Interviewer: The target is an LXG domain-containing protein from Listeria, possibly just one domain of it, and the binder is a 79-residue minibinder.

Target sequence: MTETSILDEQFILQLKKETEKMMINLAVASSAIHKSQINQQDVTQKSKDVIKTTQNSVEHITGSISHNLKGQFGDKVKETLAIHHKKLQQLV

Starting binder: NNDGEEDDESTRLTITVATEFMRAMVSLIKLYRALGRSPEEPRRLFDDFSDMVIEAGEEHDPEVAEQLRAASAELRAQA

Where does the binder sit?

Designer: Along a largely helical, hydrophobic surface. Its first helix runs past the target's V50, V58, I65 and L69. Its second faces the target's T80, H84, K87 and L91, and all three of its helices meet the target's F73. Every structure and binding outcome here is a computed prediction, with nothing measured.

Interviewer: Each step edits the current lead, initially the starting binder. Is binding lost with L13Y and L68H?

Designer: No, it's predicted to be preserved, and the lead stays. In the first helix, tyrosine keeps the leucine's contacts with the target's N68 and L69 and adds D8 and I65. In the third, histidine gives up the target's F73. The effects may cancel, or both may be small.

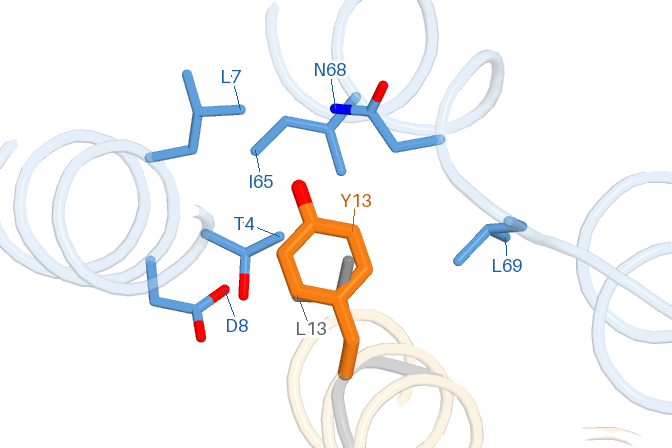
L13Y near the target's D8, I65, N68 and L69, with the old side chain gray, the new one orange and target residues blue. Only one of the repeated predictions is pictured each time, with dashes for its possible hydrogen bonds; the text goes by what most predictions agree on, which may be fewer bonds.

Interviewer: Rate Y32L with L45I as a modification to binding.

Designer: Beneficial, the model predicts, so this becomes the current lead. In the second helix, L45 lay against the target's K87, L88 and L91; isoleucine shifts to H84 and K87, while the binder's P42 picks up L91. Position 32 trades a faint touch on the target's L91 for one on I51. The helix may sit more snugly, but neither edit can claim the gain alone.

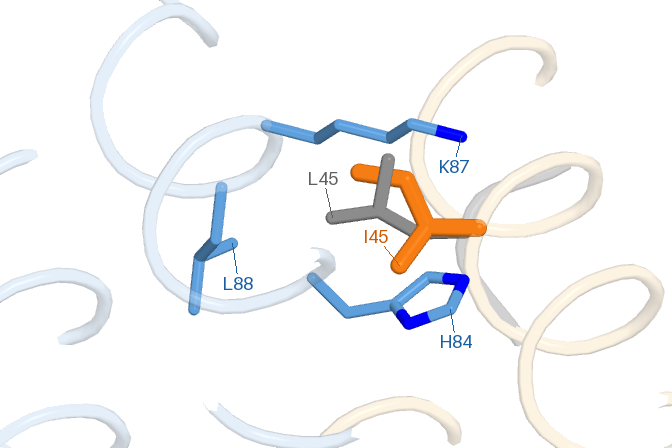
L45I with the target's H84, K87 and L88.

Interviewer: Do L13R and H60N weaken the interaction?

Designer: Yes, the prediction is weaker, so both are dropped. Arginine keeps the target's N68 and L69, adding contact with F11, a salt bridge to D8 and a hydrogen bond to N68's backbone. Asparagine meets the target's F73 as histidine did. These contacts don't explain the decline.

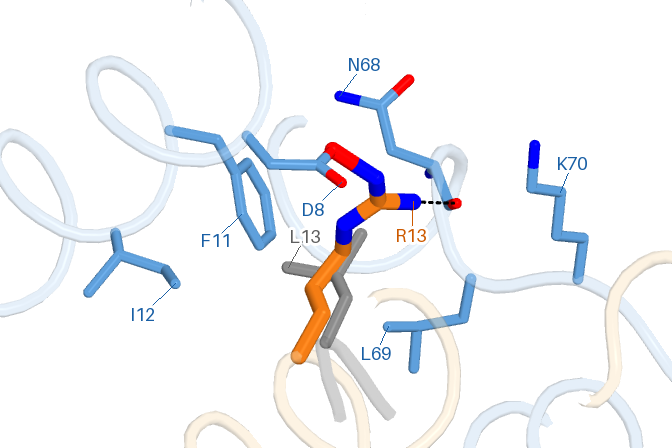
L13R with the target's D8, F11, N68 and L69.

Interviewer: Quick sanity check on E20A and L35R: gain, loss, or wash?

Designer: A predicted loss. E20 rested against the target's L15 and T19 and hydrogen-bonded to T19, whereas alanine only grazes T19 and M22. At the first helix's far end, arginine swaps the leucine's contacts with the target's I33 and S47 for V43. Losing the hydrogen bond or putting charge beside hydrophobic residues could each cost something.

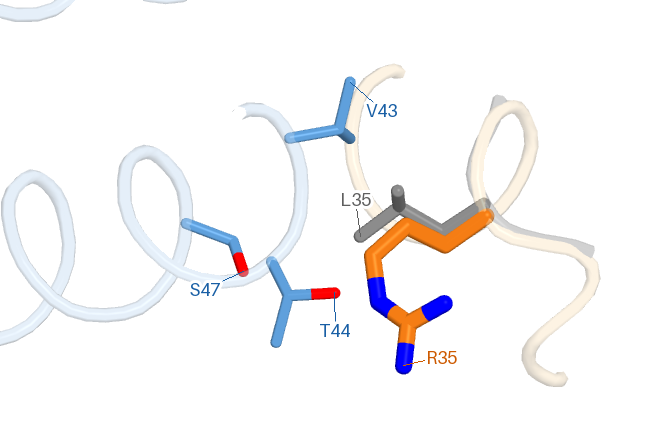
L35R with the target's V43, T44 and S47.

Interviewer: How does F21V with D48N stack up against the current lead?

Designer: Behind it, as modelled. From the middle of the first helix, F21 spans the target's V58, L81 and H84; valine reaches only L81. Asparagine at 48 keeps the hydrogen bond to the target's H84 but, being uncharged, loses the salt bridge to K87. Either could be responsible.

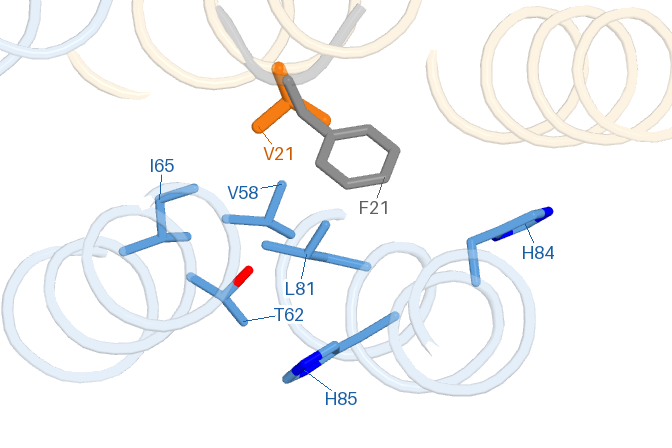
F21V with the target's V58, L81 and H84.

Interviewer: Is binding lost with L13R, T16S and H60N?

Designer: Yes, predicted binding declines. Arginine again pairs with the target's D8, and asparagine still meets F73. Position 16 only skims the target's L15 as either threonine or serine. The contacts again give no clear cause, though a new salt bridge need not repay the cost of stripping water from its charges.

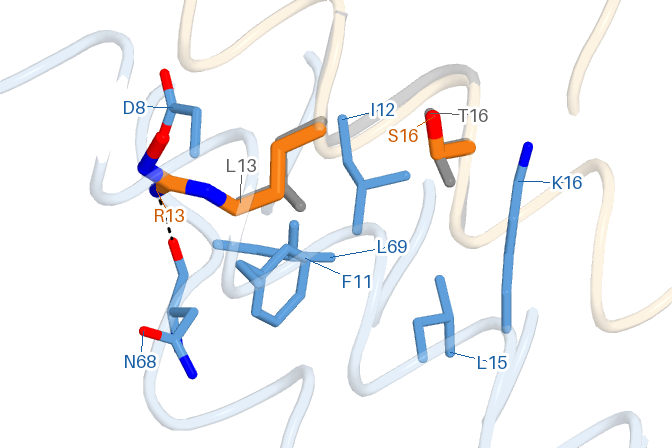
L13R and T16S with the target's D8, F11, L15, N68 and L69.

Interviewer: Rate L28A as a modification.

Designer: Harmful, by the prediction. This first-helix position touches the target's T54 either way, but alanine offers much less hydrophobic surface, and the binder's P42 loses the target's L91. The leucine probably fills space that keeps this end seated.

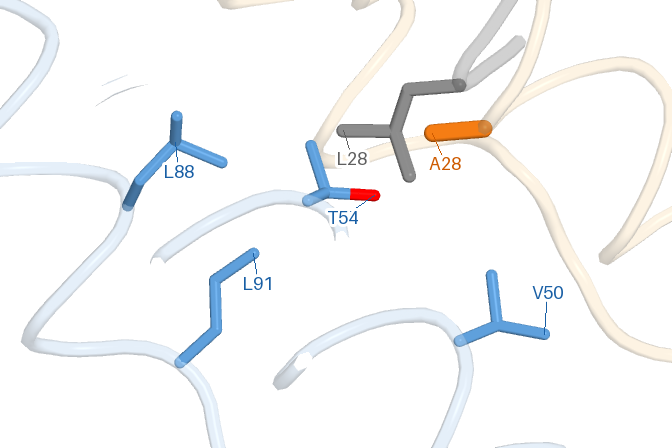
L28A with the target's V50, T54, L88 and L91.

Interviewer: Do E6R and R23Y weaken the interaction?

Designer: No, the modelled interaction is essentially unaffected, and the lead stands. E6 only brushed the target's T4, and arginine finds no lasting partner. Tyrosine at 23 lies against the target's M23 just as arginine did. Both positions look tolerant.

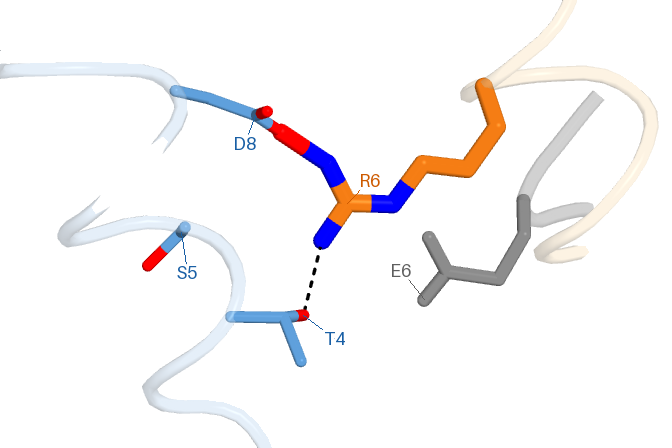
E6R near the target's T4, S5 and D8.

Interviewer: F49D and H60L: gain, loss, or wash?

Designer: A large predicted loss, with no reliable placement of the binder. In the lead's second helix, F49 covers the target's T80, L81 and H84, with a backbone hydrogen bond to H84, and H60 meets F73. Burying a charge in place of the phenylalanine is the likely problem, though H60L may contribute.

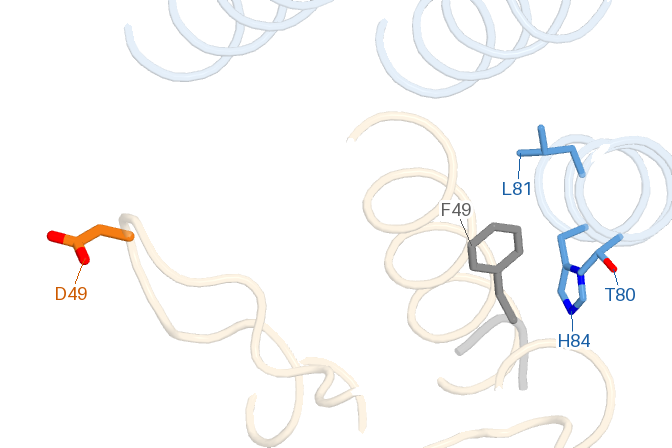
F49D laid onto the earlier design's pose, with the target's T80, L81 and H84.

Interviewer: How does the variant with I15V, D48S and H60N compare?

Designer: Roughly level in the model, so it isn't adopted. Positions 15 and 60 both keep the target's F73. Serine at 48 still hydrogen-bonds to the target's H84 but loses the K87 salt bridge. That bridge therefore seems dispensable, which points suspicion at F21V and L13R, the earlier partners of D48N and H60N.

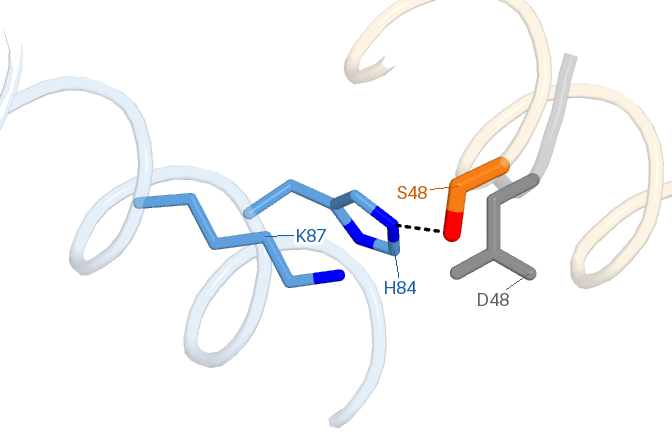
D48S with the target's H84 and K87.

Interviewer: Is binding lost with I45V?

Designer: Yes, it's expected to decline. Valine touches the same target residues, H84 and K87, so the partners don't explain it. With one carbon fewer than isoleucine, it may simply fill the gap less well.

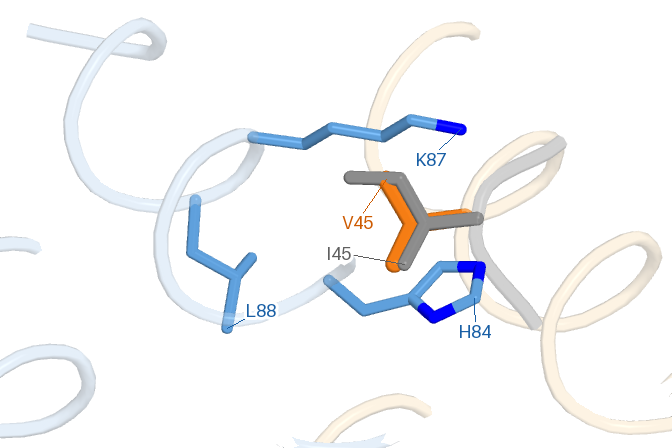
I45V with the target's H84, K87 and L88.

Interviewer: Rate P42R.

Designer: Very harmful, the model suggests, and it finds no trustworthy bound arrangement. P42 sits near the start of the second helix, against the target's L91. A long, charged side chain may fit badly there, or the helix may depend on proline's rigidity.

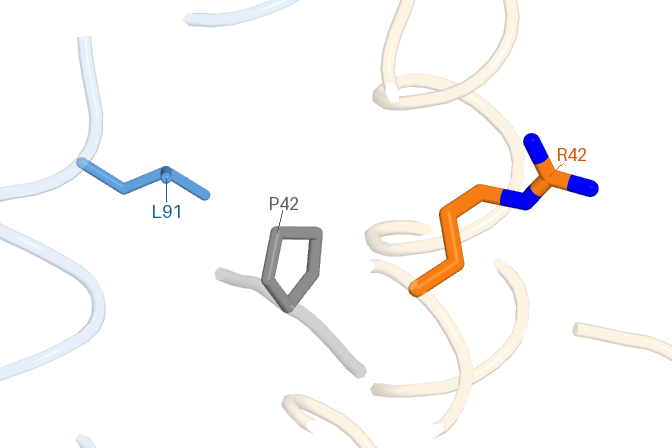
P42R laid onto the earlier design's pose, with the target's L91.

Interviewer: Do E20Q, S27N and A56Q weaken the interaction?

Designer: No, it's predicted to tighten, and all three enter the current lead. Q56, in the second helix, keeps alanine's contacts with the target's F73 and K76 and is long enough to hydrogen-bond to T80. N27 settles against the target's L26, which serine only grazed. Q20 still touches the target's T19 but loses that hydrogen bond. The bond to T80 is a plausible contributor, though nothing isolates it.

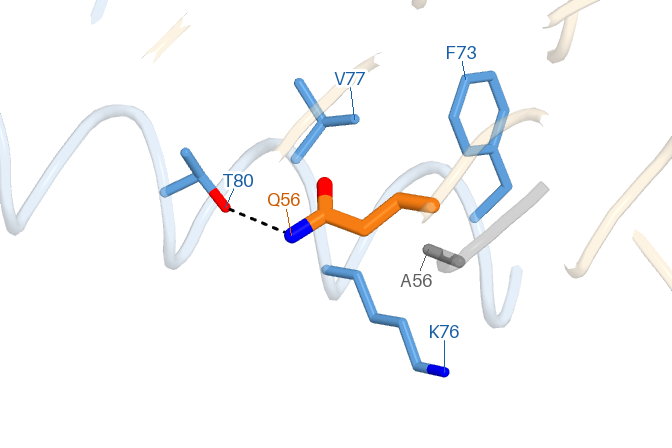
A56Q with the target's F73, K76, V77 and T80.

Interviewer: F21S, P42F and L68I: gain, loss, or wash?

Designer: A large computed loss. Serine gives up the ring's hold on the target's V58, L81 and H84, only brushing I61 and L81. Phenylalanine at 42 adds the target's L88 to L91, but the binder's L28 loses V50 and I51. Position 68 stays marginal. An emptied pocket and crowding at 42 could both matter.

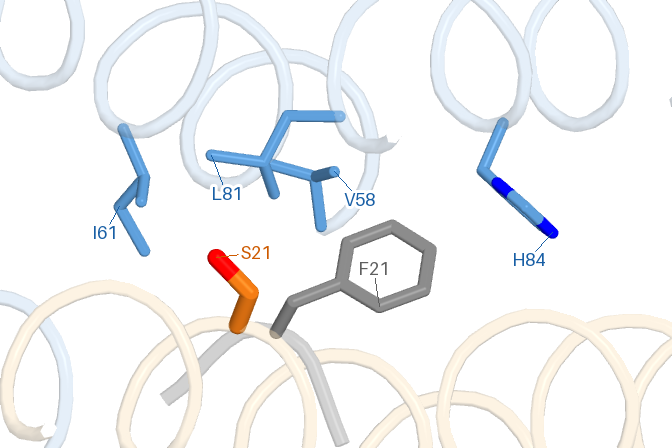
F21S with the target's V58, I61, L81 and H84.

Interviewer: How does L31N stack up against the current lead?

Designer: Ahead of it in the prediction, so it takes over. Late in the first helix, leucine touched the target's S30 and V50, and asparagine keeps only V50. The binder's R37 gains a hydrogen bond to the target's S47, while its E6 loses G71 and F73. Perhaps a polar side chain lets the nearby loop settle, but asparagine's own contacts don't explain the gain.

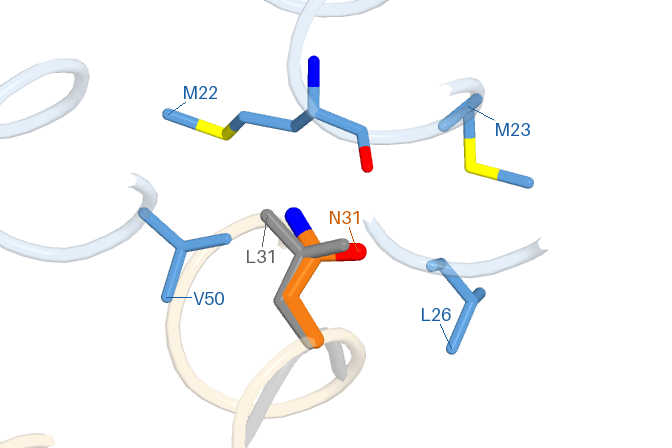
L31N with the target's M22, M23, L26 and V50.

Interviewer: Is binding lost with E41L and F49M?

Designer: Yes, predicted binding falls sharply. Leucine at 41 meets the target's L91 as glutamate did. Methionine keeps the target's T80 and L81 but loses H84, including the backbone hydrogen bond. Alongside F49D, this suggests that 49 needs a ring's shape as well as hydrophobicity, although neither edit comes alone.

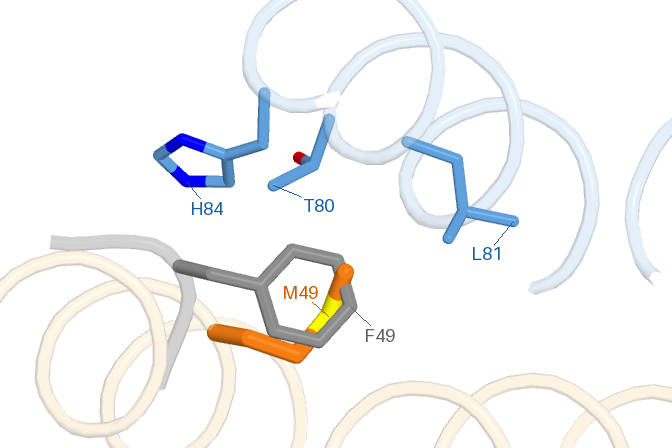
F49M with the target's T80, L81 and H84.

Interviewer: Rate F21A.

Designer: Harmful, according to the model. Alanine scarcely reaches the target's I61 and L81, abandoning V58 and H84, and the binder's M25 loses the target's L88. This edit isolates position 21 and agrees with the valine and serine variants: small side chains appear to leave the pocket underfilled.

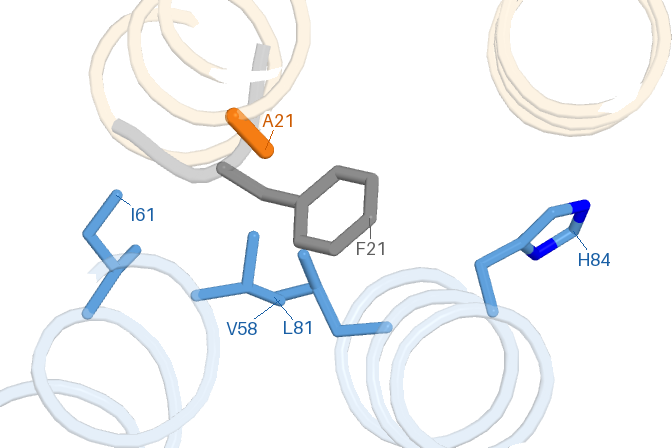
F21A with the target's V58, I61, L81 and H84.

Interviewer: Do S10D and M25Q weaken the interaction?

Designer: Yes, the computed interaction weakens. Aspartate makes firmer contact with the target's K70 than serine did, though without a salt bridge. One turn beyond the binder's F21, M25 rested on the target's L88, which glutamine hardly reaches. A polar amide probably suits that leucine poorly, but the two edits aren't separated.

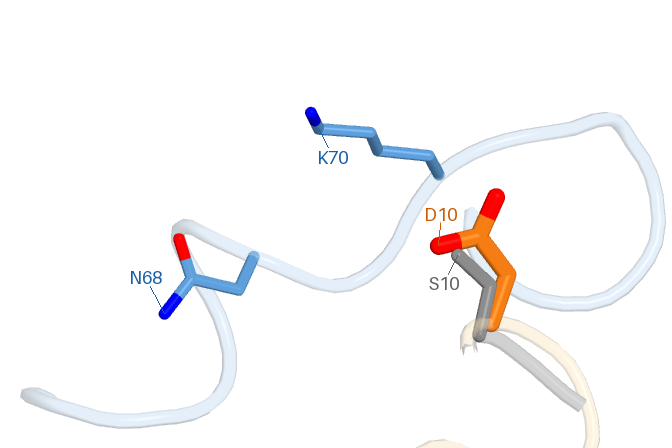
S10D with the target's N68 and K70.

Interviewer: Which design comes out best overall?

Designer: The one carrying E20Q, S27N, L31N, Y32L, L45I and A56Q. Its interface is modelled confidently, and its predicted binding is far better than the starting binder's.

Final binder: NNDGEEDDESTRLTITVATQFMRAMVNLIKNLRALGRSPEEPRRIFDDFSDMVIEQGEEHDPEVAEQLRAASAELRAQA

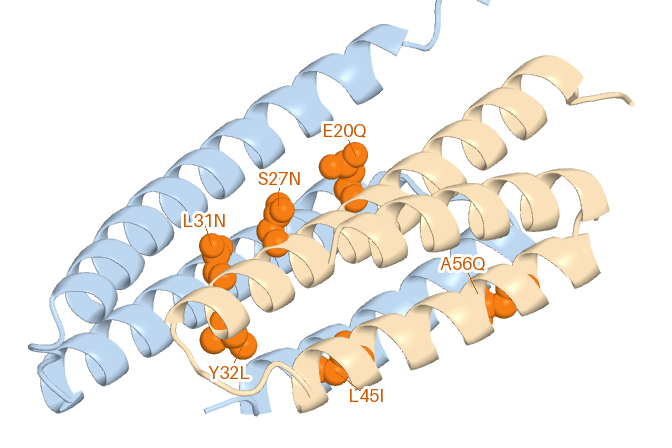
The final complex, with the target pale blue, the binder pale orange and side chains that differ from the start as orange spheres.

Interviewer: What does this target want from a binder?

Designer: The predictions favor a hydrophobic center built on two aromatic rings: the binder's F21 against the target's V58, L81 and H84, and its F49 against T80, L81 and H84. Around them, they favor leucine at 28 by the target's T54, isoleucine at 45 by H84 and K87, proline at 42 by L91, and probably methionine at 25 by L88.

Toward the edges, they favor neutral polar side chains: asparagine at 31 and, with less certainty, glutamine at 56 reaching the target's T80. Position 48 keeps its hydrogen bond to the target's H84 as aspartate or serine, apparently without needing the charge.

The predictions argue against shrinking 21, 28 or 45 and against arginine at 42. From combined edits, they also caution against replacing the ring at 49 and against arginine at 13 or 35, even where it adds a salt bridge, as at 13.